Client: The target is the Thoeris anti-defense Tad2 family protein from Bacilli.

Target sequence: MTFGKAFELIKGDGTLKMRLPFWHKNTYVNFAVDYFTSAYLVVHSDKGIVPWTPTYPEMFSDEWEVSQMEKD

Starting minibinder: MTERERKLLRDFYDYFYDNYPEFRPQLAKLFREIKKTGNSLVAFNELLQAAMAYAFGTGDEKKIEKIYDKAFDIRLAYALLLDDDDDFLLN

Backbone model:
């Protein structure tokens, strides 16, 4: 799916994540919210969790996948 | 920019230079532009943008996959720079 579709889905449901097919397992992007309701994106991986912004190639990709975040 | 930051940028530059000969002219141009900036976050972001633009331009799924994997490492590198006491608060 497009970045815009994936973004709308994860924005509307905090249990969803988005990722590109080529990322390492356990690598995904979801929404995070700070203390003041500002939403931002983070990327999770085995190496940590960091703030994430898309590059233009990522924004224009149509290979985004949305799925439920797994418990544990 | 610090010596640690310069080393990280050079390590990523060398990776792309060694593995993707067709990307070398764009890497050389990028590195000249990076030398003009004193801001490491701008430098890492420019590297990330250039690498992803090259990857998509190839149309080669295997190259795109490998470069996306390396792009995550770039994101981690500059996230560590943000964690280096320069948090997201306005200064």
């Amino acid at each position: 799916m497009t970045f815009g579709k994936a973004f709308e889905l994860i924005k509307g449901d905090g249990t969803l994540k988005m990722r590109l097919p080529f990322w390492h397992k356990n690598t995904y992007v979801n929404f995070a919210v700070d203390y003041f309701t500002s939403a931002y994106l983070v990327v999770h991986s085995d190496k940590g969790i960091v703030p994430w912004t898309p590059t233009y190639p990522e924004m224009f990709s149509d290979e985004w996948e949305v799925s439920q975040m797994e418990k544990d | 920019m610090t010596e640690r930051e310069r080393k990280l940028l050079r390590d990523f530059y060398d990776y792309f230079y060694d593995n993707y000969p067709e990307f070398r002219p764009q890497l050389a141009k990028l590195f000249r532009e990076i030398k003009k900036t004193g801001n490491s976050l701008v430098a890492f972001n420019e590297l990330l943008q250039a690498a992803m633009a090259y990857a998509f331009g190839t149309g080669d799924e295997k190259k795109i996959e490998k470069i996306y994997d390396k792009a995550f490492d770039i994101r981690l590198a500059y996230a560590l720079l943000l964690d280096d006491d320069d948090d997201f608060l306005l200064n």

Consultant: All the structures and outcomes here are computed predictions about the binding interface, not measurements.

Client: Suppose someone swaps in p.Phe72Asn, in the binder's fourth helix. Would that be an upgrade for binding?

Consultant: The starting design has no reliable placement on the target, so Phe72 has no known partners. The prediction is a downgrade. The variant is not reliably placed either, so contacts cannot explain the loss.

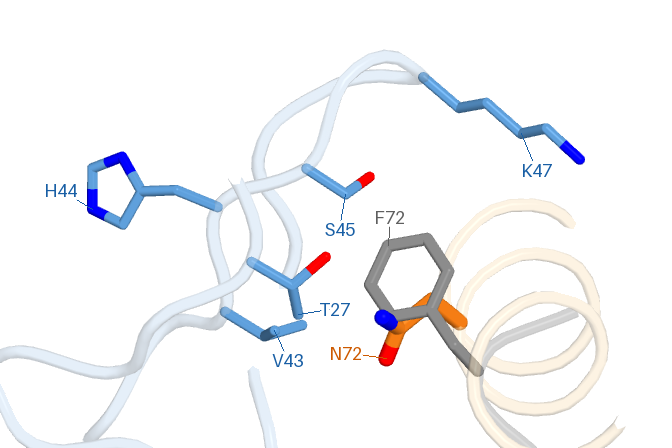
Close-up of p.Phe72Asn, with the old side chain in gray, the new one in orange, and target Thr27, Val43, His44, Ser45 and Lys47 in blue. Throughout, dashed lines are the polar contacts of just the one model drawn; the text counts only contacts that most of the models share.

Client: Is binding gained or reduced with p.Arg75His, in the same helix?

Consultant: Arg75's contacts are equally uncertain. Predicted binding is reduced. Histidine is shorter and mostly uncharged, but with the placement still unresolved, I cannot say whether either difference matters.

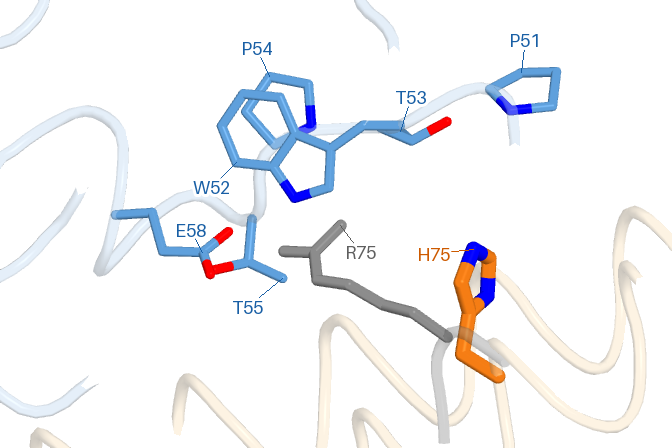
Close-up of p.Arg75His with target Trp52, Thr53, Thr55 and Glu58.

Client: How does p.Phe72Met compare with the best design so far?

Consultant: That is still the starting design, where Phe72 has no dependable contacts. The variant probably matches it in predicted binding. Methionine keeps the position hydrophobic, but a tie between two uncertainly placed designs says little.

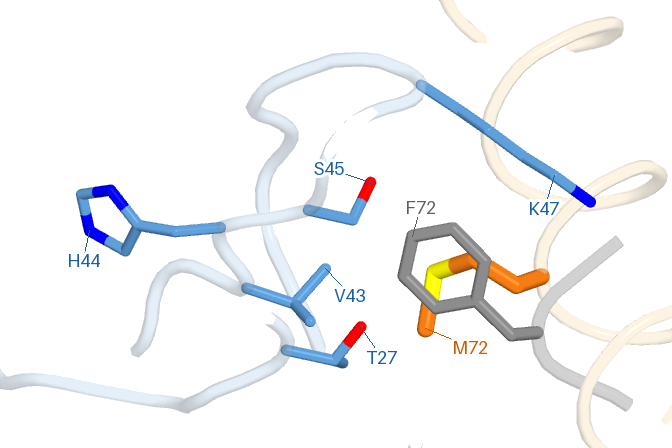
Close-up of p.Phe72Met with target Thr27, Val43, Ser45 and Lys47.

Client: What is your best estimate for p.Gln49Met: does it strengthen, weaken or preserve binding?

Consultant: Gln49 lies in the binder's third helix, with no partner I can assign. The change weakens binding, by this estimate. Methionine gives up a hydrogen-bonding amide, though the variant's position is too uncertain to confirm that as the cause.

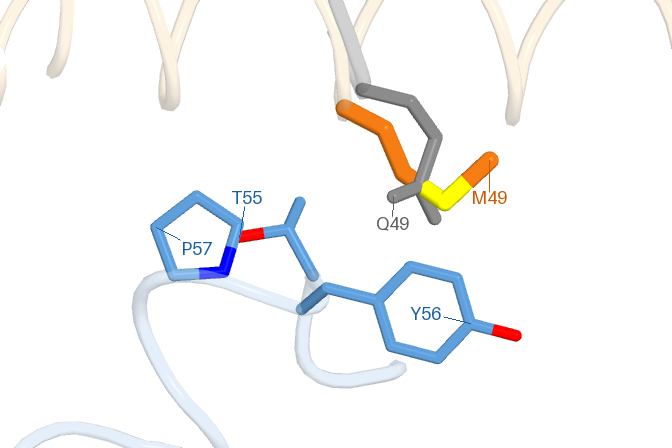
Close-up of p.Gln49Met with target Thr55, Tyr56 and Pro57.

Client: Does p.Phe88Ile make this a better binder?

Consultant: Phe88 sits in a loop near the binder's C-terminus, also without established contacts. No, predicted binding is about the same. Ile88 makes no consistent contact with the target, which may be why. The starting design stays.

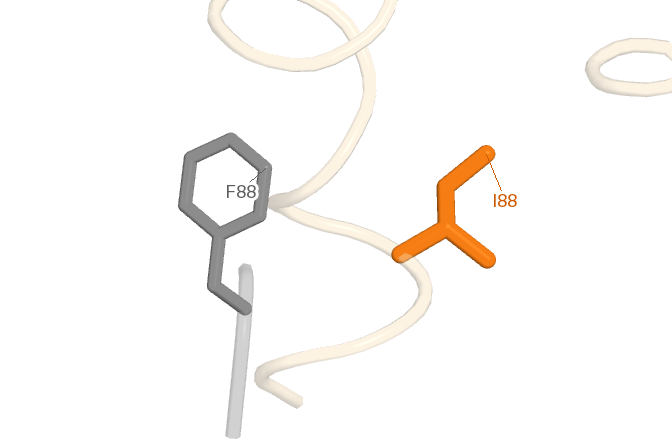
Close-up of p.Phe88Ile, with the old binder overlaid on the new pose and no target residue near enough to draw.

Client: What happens to affinity when p.Tyr68Asn goes into the fourth helix?

Consultant: Tyr68 has no trustworthy contacts to begin with. Predicted affinity rises sharply. The binder now has a defined placement, with Asn68 against target Trp23. Possibly tyrosine's ring is too bulky here, and the small amide lets the helix settle. This becomes the best design so far, and Asn68 is carried forward.

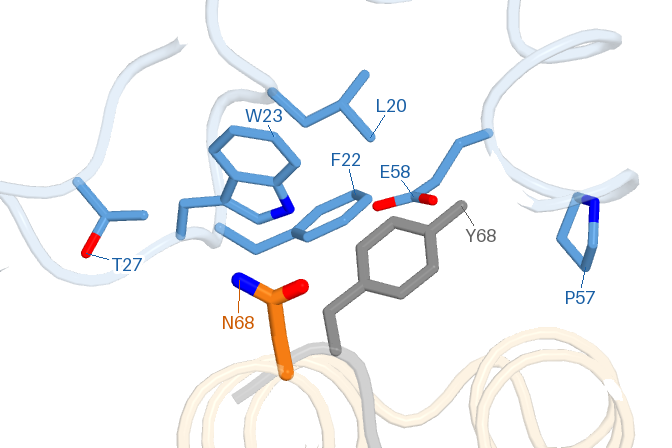
Close-up of p.Tyr68Asn with target Leu20, Phe22, Trp23 and Thr27.

Client: Suppose someone adds p.Phe72Glu to that design. Would it be an upgrade?

Consultant: Phe72 now rests against target Val43, Ser45, Lys47, Gly48 and Val50. No, a large predicted downgrade. Glu72 hydrogen-bonds to target Thr27, but of its former neighbors keeps only Lys47. Binder Asp73 gains packing against that lysine, while binder Glu61 leaves target Phe22 and binder Arg75 leaves target Val50. A charged group seems a poor cover for this largely nonpolar patch.

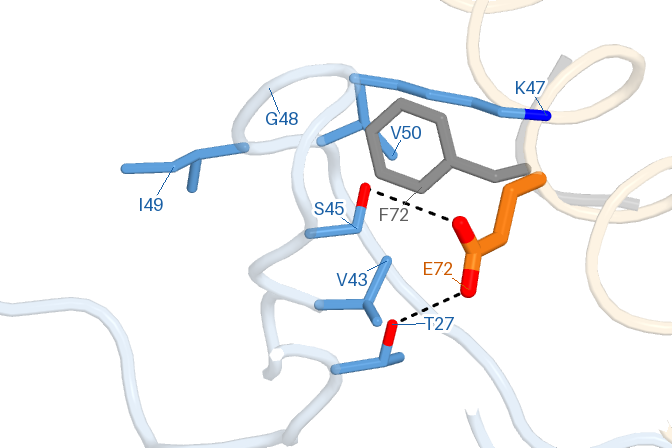
Close-up of p.Phe72Glu with target Thr27, Val43, Ser45, Lys47 and Val50.

Client: Is binding gained or reduced with p.Phe72Val?

Consultant: This replaces the same ring, spanning the target from Val43 to Val50. Reduced, in the prediction. Val72 only grazes target Val43 and Ser45, and new contacts from binder Asp73 and Leu76 to target Lys47 do not compensate. Valine is hydrophobic but probably too short to cover the patch.

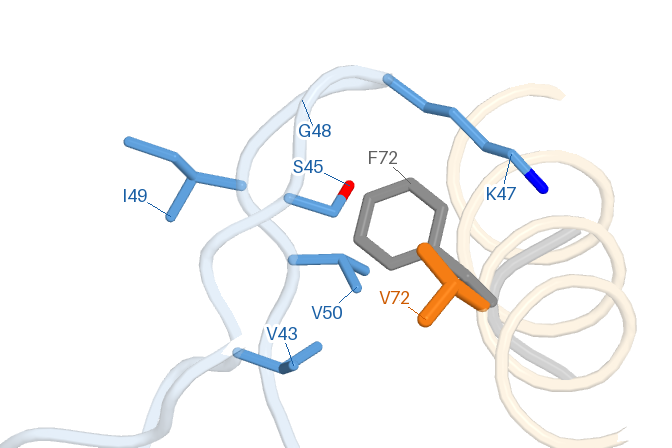
Close-up of p.Phe72Val with target Val43, Ser45, Lys47 and Val50.

Client: Evaluate p.Phe72Trp against the best design so far.

Consultant: The reference again has Phe72 lying across the target's Val43 and Val50 patch. The variant is predicted to underperform it badly, and no longer docks reliably. There are no contacts to interpret, but the double ring may be too large for the space.

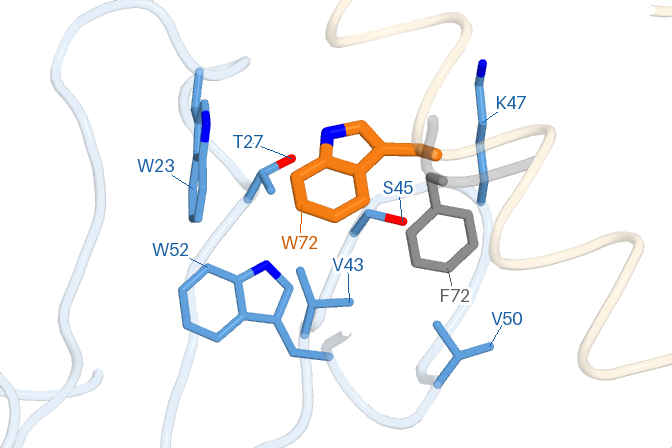
Close-up of p.Phe72Trp with target Trp23, Thr27, Val43, Lys47 and Val50.

Client: Would you estimate that p.Glu65Phe strengthens, weakens or preserves binding?

Consultant: Glu65, earlier in the fourth helix, leans on target Phe22. The change weakens binding, by this estimate. Phe65 meets target Trp23 and His24 instead, and the backbone of binder Asp69 loses a hydrogen bond to target Lys47. The ring finds aromatic neighbors, but perhaps shifts the helix in doing so.

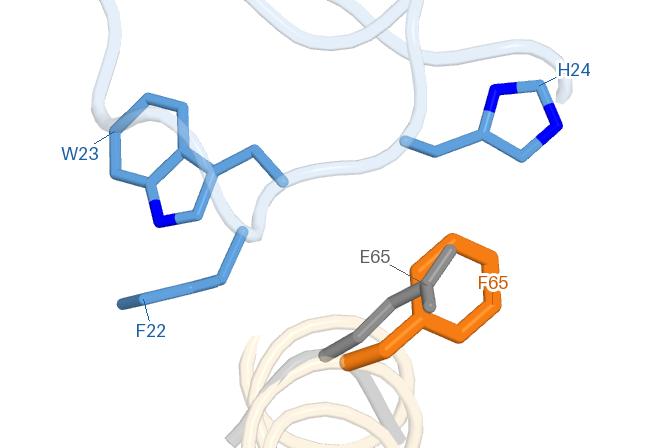
Close-up of p.Glu65Phe with target Phe22, Trp23 and His24.

Client: Does p.Leu76Ile make this a better binder?

Consultant: Leu76, in the fourth helix, contacts target Val50. No, a much worse one, as modelled. Ile76 keeps Val50 and adds target Lys47 and Gly48, but its neighbors rearrange. Binder Asn68 moves from target Trp23 to Phe22, and binder Phe72 trades target Ser45 for Trp23 and Thr27. Binder Glu61 also loses target Phe22. Isoleucine branches next to the backbone, which may disturb how the helix sits.

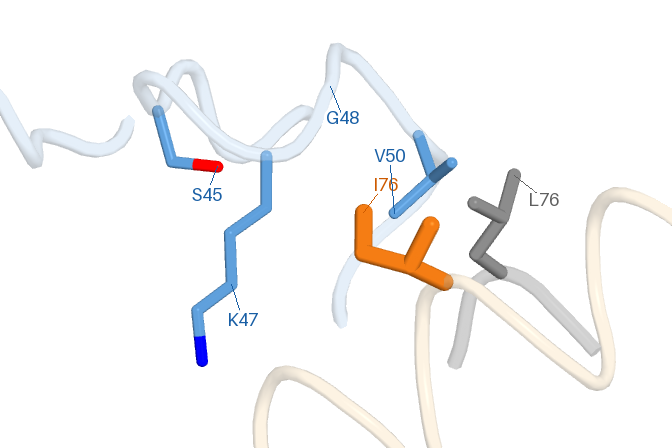
Close-up of p.Leu76Ile with target Ser45, Lys47, Gly48 and Val50.

Client: What happens to affinity with p.Asp73Tyr?

Consultant: Asp73, in the same helix, forms a salt bridge with target Lys47. Predicted affinity falls steeply. Tyr73 lies against the lysine without pairing with its charge, and binder Asp69 loses its backbone hydrogen bond to it too. Nonpolar contact apparently cannot replace those polar links.

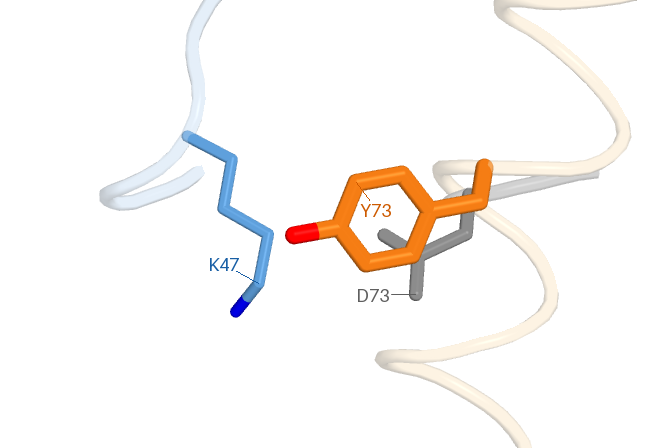
Close-up of p.Asp73Tyr with target Lys47.

Client: Suppose someone swaps in p.Arg75Lys. Is that an upgrade?

Consultant: Arg75 lies along target Val50 and Trp52, hydrogen-bonds to the backbone of Thr53 and forms a salt bridge with Glu58. No, the prediction is a large downgrade. Lys75 retains only Val50, and the bond from binder Asp69 to target Lys47 disappears. Positive charge alone seems insufficient: arginine's long reach and flat, branched tip can serve several partners at once.

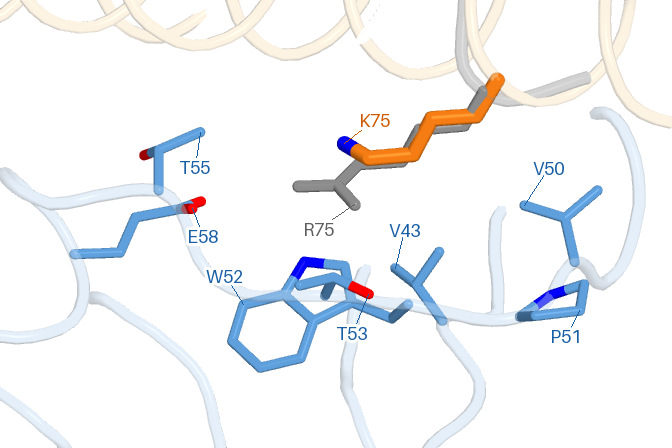
Close-up of p.Arg75Lys with target Val50, Trp52, Thr53 and Glu58.

Client: Is binding gained or reduced with p.Phe72Arg?

Consultant: The Phe72 ring touches target Lys47 as well as Val43, Ser45, Gly48 and Val50. Predicted binding is greatly reduced, and the binder's placement becomes uncertain. Contacts cannot settle why, though a positive charge beside a lysine and two valines is plausibly unwelcome.

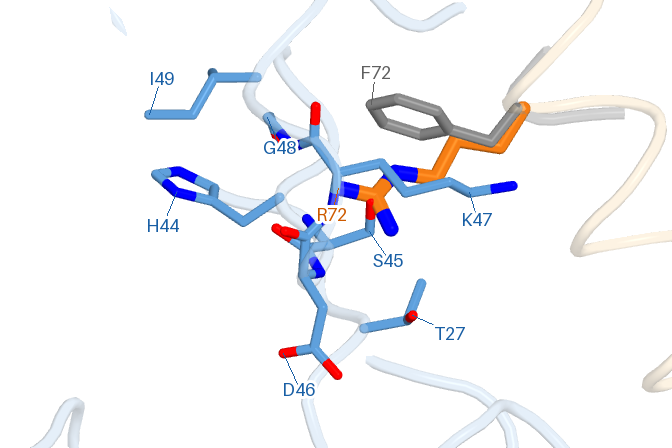
Close-up of p.Phe72Arg, overlaid on the earlier design's pose, with target Thr27, Ser45, Lys47 and Gly48.

Client: How does p.Phe72Gln measure up to the best design so far?

Consultant: Phe72 has the same partners, from target Val43 to Val50. The variant probably underperforms in predicted binding. Gln72 keeps only Val43 and Lys47. Binder Asp73 gains packing on that lysine, while binder Asp69 loses its hydrogen bond to it. Glutamine costs less than glutamate or arginine, perhaps because it is neutral, but it lacks the ring's broad face.

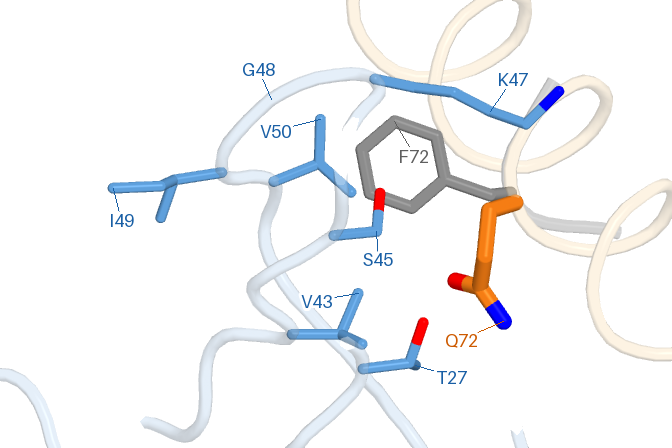
Close-up of p.Phe72Gln with target Val43, Ser45, Lys47 and Val50.

Client: By your estimate, does p.Leu48Phe strengthen, weaken or preserve binding?

Consultant: Leu48, in the third helix, sits against target Thr55. The change weakens binding considerably, by this estimate. Phe48 just brushes Thr55. Binder Met52 gains target Pro57, but binder Arg75 loses its salt bridge to target Glu58, and binder Asp69 its bond to target Lys47. The extra bulk may push the binder out of position.

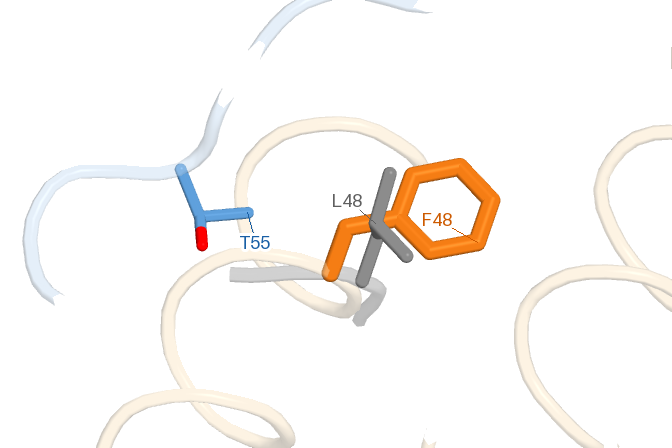
Close-up of p.Leu48Phe with target Thr55.

Client: Does p.Ile64Met make this a better binder?

Consultant: Ile64, in the fourth helix, has no lasting contact with the target. Yes, it is predicted to. Met64 reaches target Phe22, and binder Met52 and Asn68 join it there as binder Glu61 lets go. Methionine's longer, flexible chain likely helps build a nonpolar cluster around that ring. The change is kept.

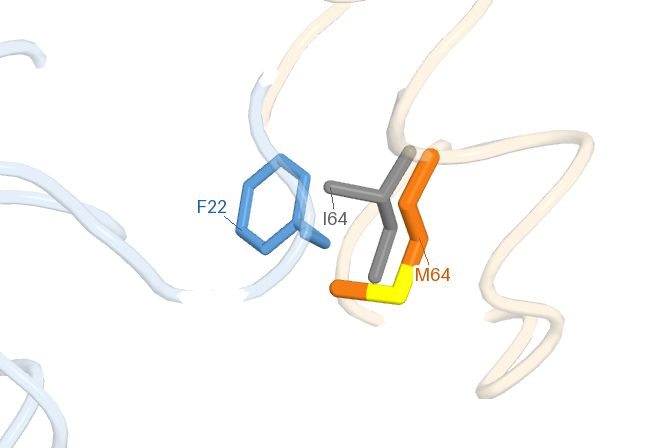
Close-up of p.Ile64Met with target Phe22.

Client: Which design is best overall?

Consultant: The one carrying p.Tyr68Asn and p.Ile64Met. It has a confidently modelled interface and is predicted to bind far better than the start.

Final sequence: MTERERKLLRDFYDYFYDNYPEFRPQLAKLFREIKKTGNSLVAFNELLQAAMAYAFGTGDEKKMEKINDKAFDIRLAYALLLDDDDDFLLN

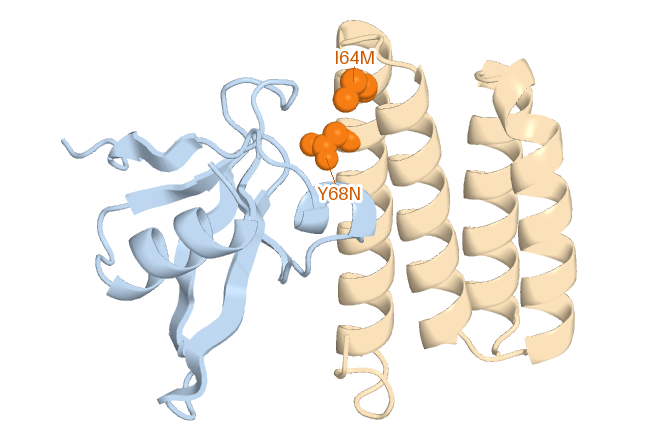
The whole final complex, with the target in pale blue, the binder in pale orange, and the side chains from p.Tyr68Asn and p.Ile64Met as orange spheres.

Client: So what does this target want from a binder?

Consultant: The predictions favor an interface carried by the third and fourth helices. At binder position 68 they prefer small, polar asparagine to tyrosine; in the final design it touches target Phe22 and hydrogen-bonds to Trp23. Target Phe22 also gathers nonpolar side chains: binder Met52, Phe56 and Met64. Nearby, binder Glu65 now meets target His24, and binder Gln49 hydrogen-bonds to the backbone of target Tyr56.

The target's Val43 and Val50 patch favors phenylalanine at binder position 72, with leucine at 76 beside it. Charged pairs flank the patch: binder Asp73 with target Lys47, and binder Arg75 with target Glu58.

The predictions argue against charged, polar, much smaller or larger side chains at 72, although methionine is tried only before the binder has a defined placement. They also disfavor aromatic rings at 48, 65 and 73, and even the conservative-looking lysine at 75 and isoleucine at 76. A new contact seems to pay only when the key existing ones survive.